User: How can a nanobody grip a site where nonpolar side chains lie among exposed backbone, threonines and charges of both signs? The target is an acyl carrier protein from Myceligenerans.

Target sequence: MSSLDDTTERYIKNLICDILDVNPSDVSETSPLARHGADSLATIEIITRLEQTLGITIERQDVPRMADLAGVYDVVAEAGRRKD

Starting nanobody: QVQLQESGGGLVMTGGSLRLSCAVSGRPLFLLDVAWFRQAPGKEREFVSGMRIAFRVTYSADSVKDRFTISRDKTKNTVYLQMNSLKPEDTAVYYCAARPQNVNLRLSDIDSYDYWGQGTQVTVSS

Expert: It has to cover nonpolar surface while leaving buried polar groups with partners. All structures and outcomes here come from a prediction model, so real binding may differ.

Initially, binder F55 lies against target L4, I56, V76, A77 and G80. The binder's CDR1 loop meets the target helix bearing Y11, and CDR3 meets the target loop around G55.

User: What does N102R do in CDR3?

Expert: The variant ranks about level with the start, which remains the current lead. Either side chain only grazes target G55, so arginine seems to add little, and binder V103 loses contact with target I56.

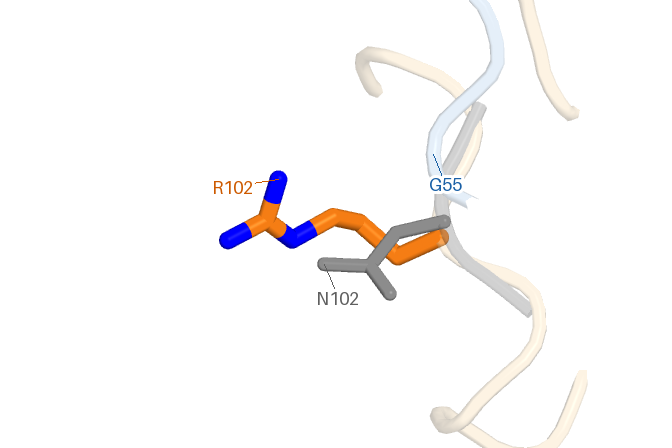
N102R beside target G55, with the old side chain gray, the new one orange and target residues blue. Throughout, dashed lines are the polar contacts of just the one model drawn; the discussion ignores those that don't recur across predictions.

User: And V103W next door?

Expert: Computed binding drops sharply. Valine fits against target I56 and G80 while its backbone hydrogen-bonds to that of G55. With tryptophan, no reliable pose emerges, suggesting that the double ring is too bulky.

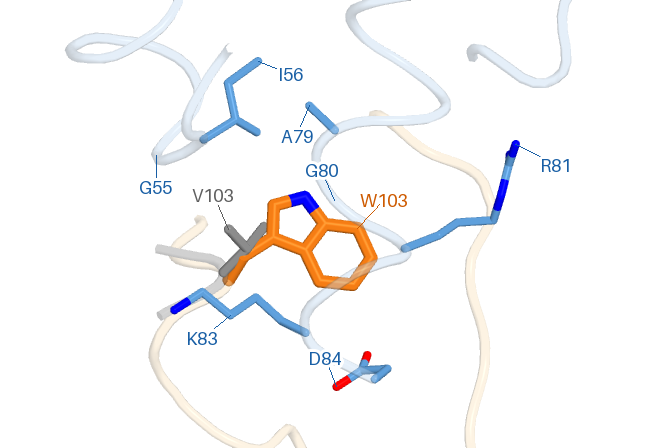
V103W with target G55, I56 and G80.

User: What about R56Q in CDR2?

Expert: The ranking hardly moves, so arginine stays. Glutamine keeps the hydrogen bond to the backbone of target S3 and gives up contact with D5. The positive charge appears dispensable.

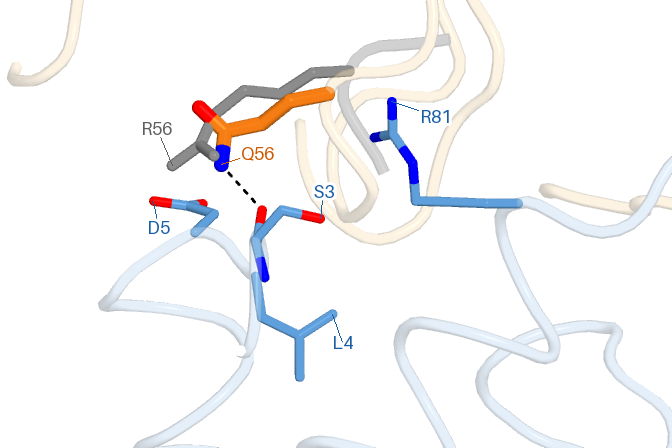
R56Q near target S3 and D5.

User: How does F30Y fare in CDR1?

Expert: It ranks about the same and is not kept. Both rings rest on target T7 and Y11. Binder L31 also reaches Y11 in this variant, but the added hydroxyl brings no evident benefit.

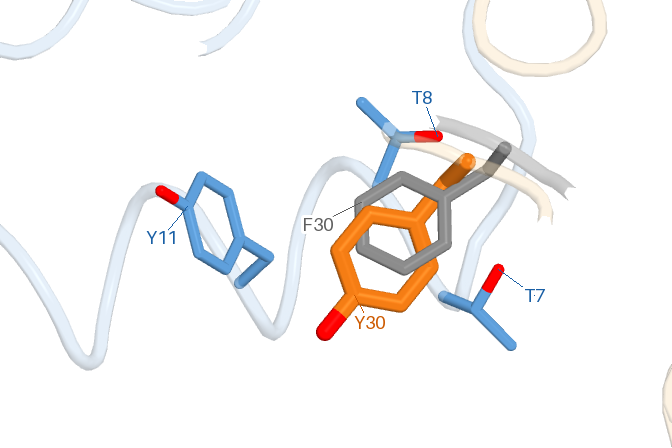
F30Y with target T7, T8 and Y11.

User: What happens with N104H in CDR3?

Expert: Computed binding goes up, making this the current lead. Asparagine only brushes target T57, whereas histidine hydrogen-bonds to it. The ring probably places a nitrogen within better reach of the threonine.

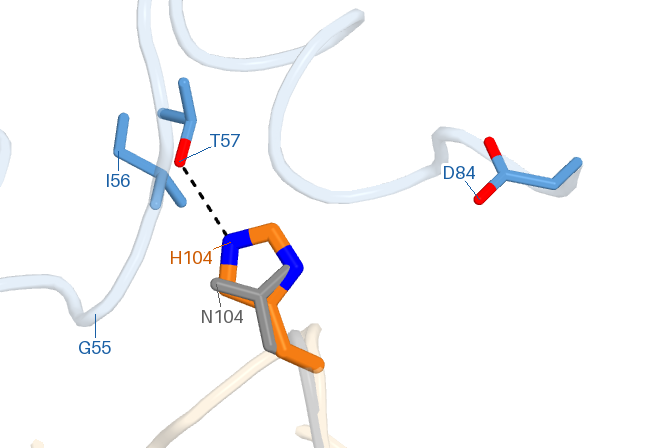
N104H beside target T57.

User: And V57I in CDR2?

Expert: This variant ranks lower. Both side chains lean on target R81, and binder K74 even gains a salt bridge to target D5. The contacts do not explain why an extra carbon hurts.

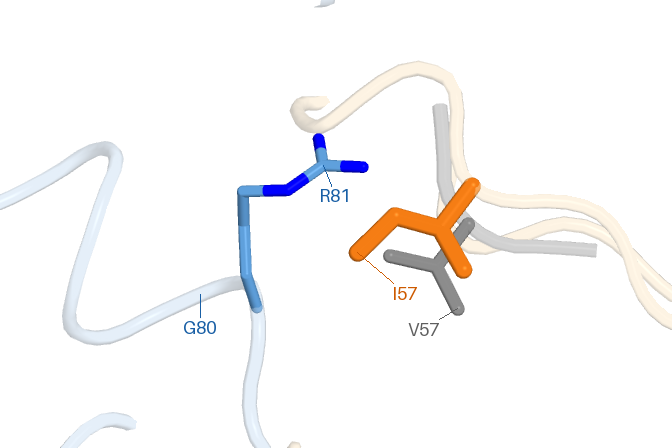
V57I near target G80 and R81.

User: What does Q101P do in CDR3?

Expert: It ranks higher and joins N104H in the current lead. Glutamine's hydrogen bond to the backbone of target L54 gives way to proline packing against that residue. Elsewhere, the backbone of binder A54 gains a hydrogen bond to target T8, and binder K74 pairs with target D5. Proline's nonpolar ring may suit the leucine while also stiffening the loop, though binder F55 loses contact with target A77.

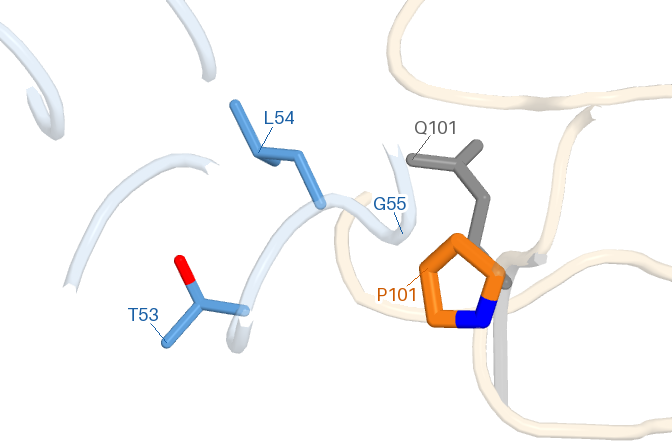
Q101P with target T53, L54 and G55.

User: How about A54N in CDR2?

Expert: Computed binding goes down steeply. Asparagine keeps the backbone pairing with target D5 and still touches and hydrogen-bonds to T8. Binder R52 and L107 even gain polar contacts with target D84. The contacts leave the loss unexplained, though fitting a larger, polar group here may be costly.

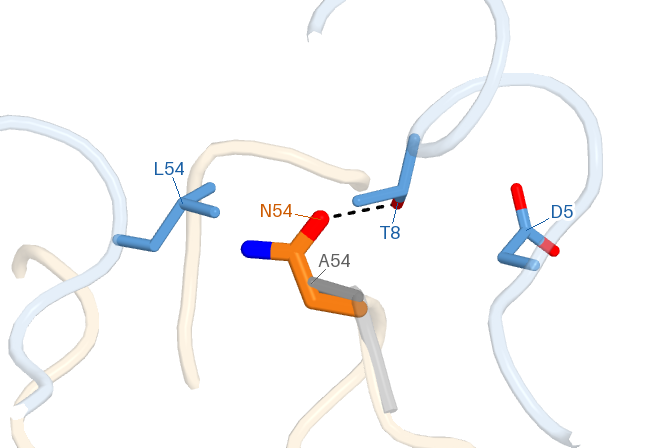
A54N beside target D5 and T8.

User: What does V103L change?

Expert: The variant ranks far lower. Leucine retains valine's contacts with target G55, I56 and G80, but binder A54 loses its hold on target D5 and T8. The longer side chain may shift the nanobody enough to loosen CDR2.

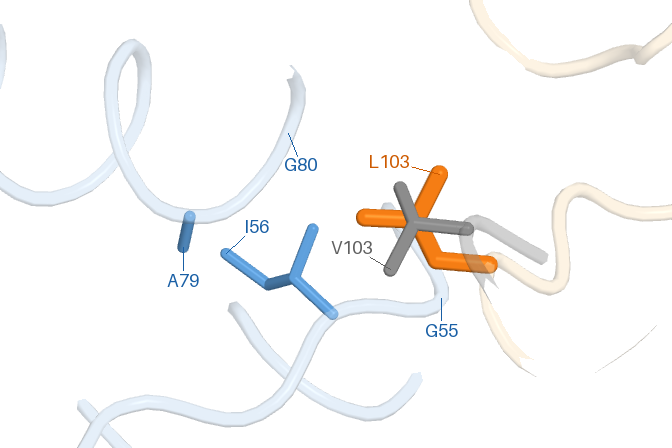
V103L with target G55, I56 and G80.

User: Back in CDR1, what about F30L?

Expert: Computed binding rises, and the replacement is carried into the current lead. Phenylalanine spans target T7, T8 and Y11, while leucine touches only Y11. Binder L31 now also meets Y11, and binder R52 forms a salt bridge with target D84. The smaller side chain may let the interface settle differently, outweighing the loss of some binder A54 contacts and of the bridge from binder K74 to target D5.

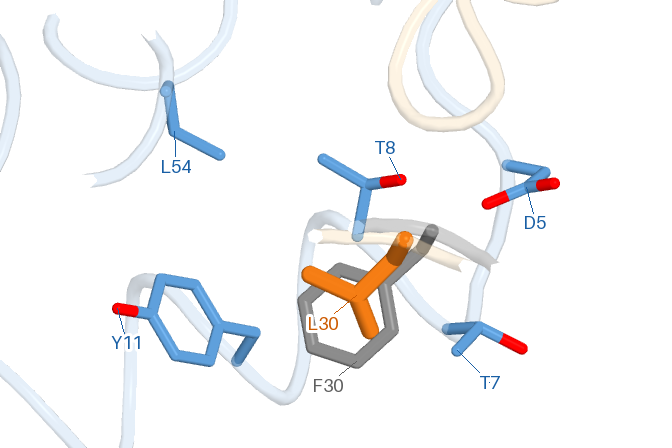
F30L near target T7, T8 and Y11.

User: And F55E in CDR2?

Expert: It ranks much lower. In the current lead, phenylalanine sits among target L4, L54, I56, V76 and G80, with its backbone hydrogen-bonded to R81. The glutamate variant cannot be placed with confidence, probably because it brings a charge into a nonpolar patch.

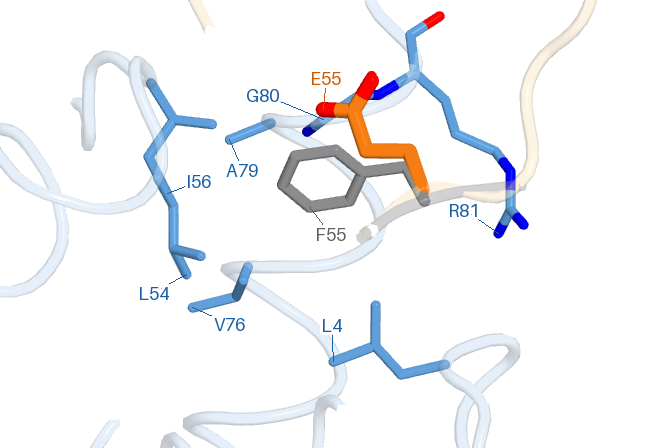
F55E overlaid on the earlier design's pose, among target L4, L54, I56 and V76.

User: What comes of P101W?

Expert: Computed binding falls a long way. Proline nestles against target L54, whereas tryptophan leaves the pose uncertain. Excess bulk or lost loop rigidity could be responsible.

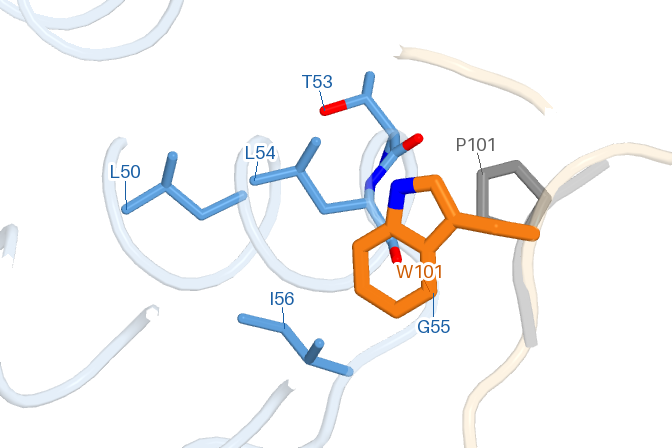
P101W overlaid on the earlier design's pose, near target T53, L54 and G55.

User: How does V103H compare?

Expert: It ranks below the current lead. The backbone bond to target G55 survives, but histidine lies against target R82 instead of I56 and G80. Together with leucine and tryptophan, this suggests a spot sized for a small nonpolar group.

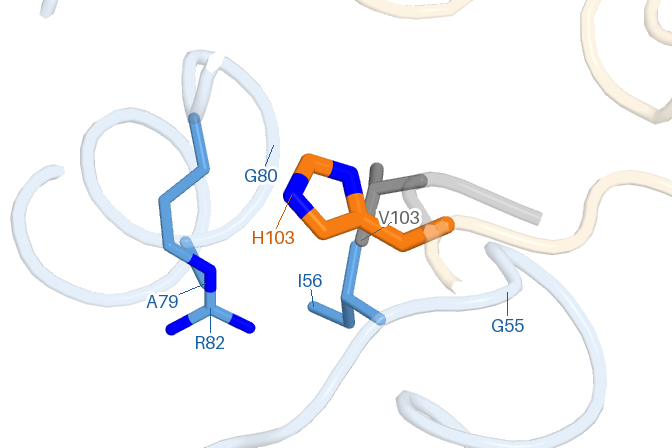
V103H with target G55, I56, G80 and R82.

User: What about L31N in CDR1?

Expert: Computed binding goes down. Leucine covers target Y11 and T53, and asparagine trades that for a hydrogen bond to the T53 backbone. Nonpolar cover seems worth more here, even though binder R56 gains a salt bridge to target D5.

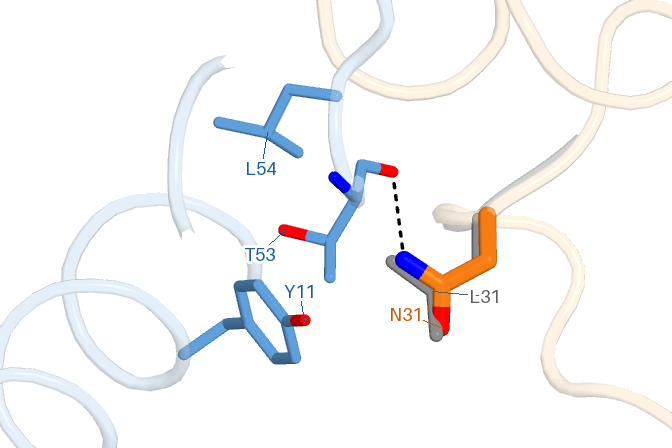
L31N beside target Y11 and T53.

User: And its neighbor, L30E?

Expert: That variant ranks lower. Glutamate loses leucine's packing against target Y11 and only skims T7, T8 and L54. Binder L31 parts from target T53, and binder R52 from target D84. A carboxylate is probably a poor match for the tyrosine ring.

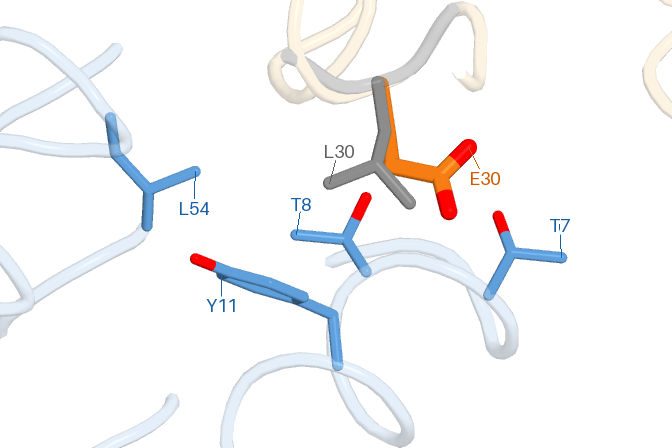
L30E with target T7, T8, Y11 and L54.

User: What does L30M do?

Expert: Computed binding declines. Methionine reaches target T7 and T8 as well as Y11, but binder L31 loses target T53. The longer chain may gain contact at its neighbor's expense.

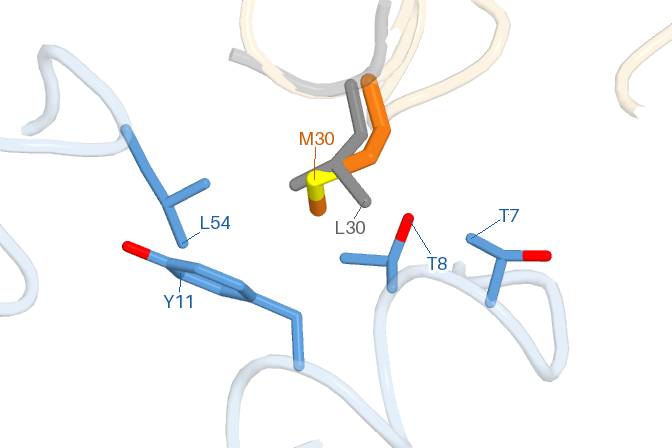
L30M near target T7, T8 and Y11.

User: And L30Y?

Expert: It ranks lower, so leucine stays. Tyrosine lies against target T7 and Y11, and the salt bridge from binder R52 to target D84 disappears. Since tyrosine and phenylalanine rank alike in the starting design, either ring seems to fit less well than leucine.

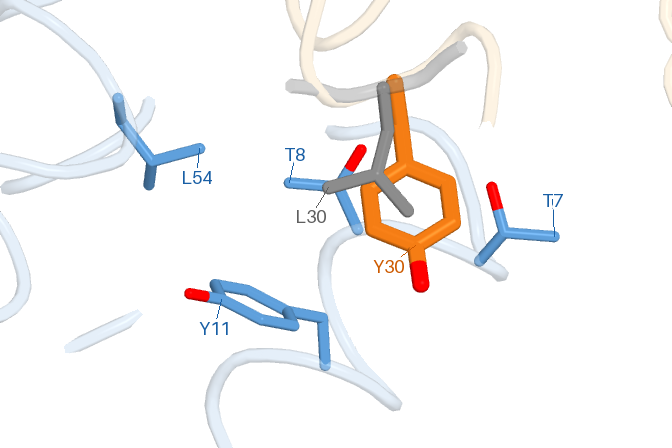
L30Y beside target T7, T8 and Y11.

User: Which design is best overall?

Expert: The one combining F30L, Q101P and N104H. It ranks far higher than the start, and its interface is predicted with confidence.

Final sequence: QVQLQESGGGLVMTGGSLRLSCAVSGRPLLLLDVAWFRQAPGKEREFVSGMRIAFRVTYSADSVKDRFTISRDKTKNTVYLQMNSLKPEDTAVYYCAARPPNVHLRLSDIDSYDYWGQGTQVTVSS

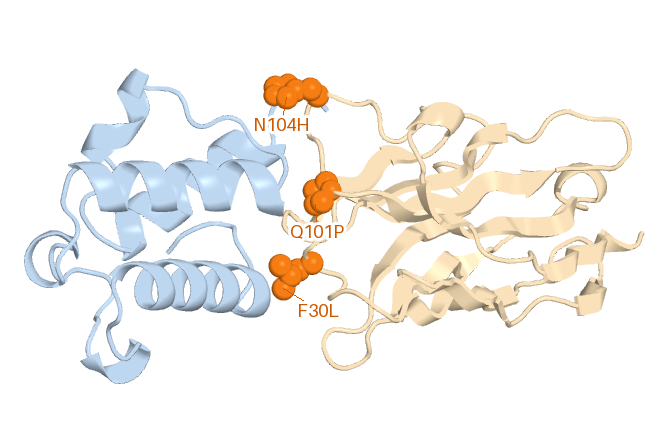
The final complex, with the target pale blue, the binder pale orange and the side chains that differ from the start as orange spheres.

User: What does this target want from a binder?

Expert: The predictions favor a closely fitted nonpolar center. Binder F55 supplies an aromatic ring for the patch around target L4, I56 and V76, and a small valine at binder 103 meets target I56 and G80 while pairing backbones with G55. Beside them, leucines at binder 30 and 31 cover target Y11, and proline at binder 101 rests on target L54.

Among polar contacts, the favored design has histidine at binder 104 hydrogen-bonding to target T57. Binder R52 and R72 form salt bridges with target D84 and D5, respectively, though no variant replaces either arginine. Binder 56 and 102 each tolerate the one replacement tried.

The predictions disfavor glutamate at binder 30 or 55, asparagine at 31, rings or methionine at 30, tryptophan at 101, and the larger side chains tried in place of A54, V57 and V103. At those two valines, even one added carbon lowers computed binding.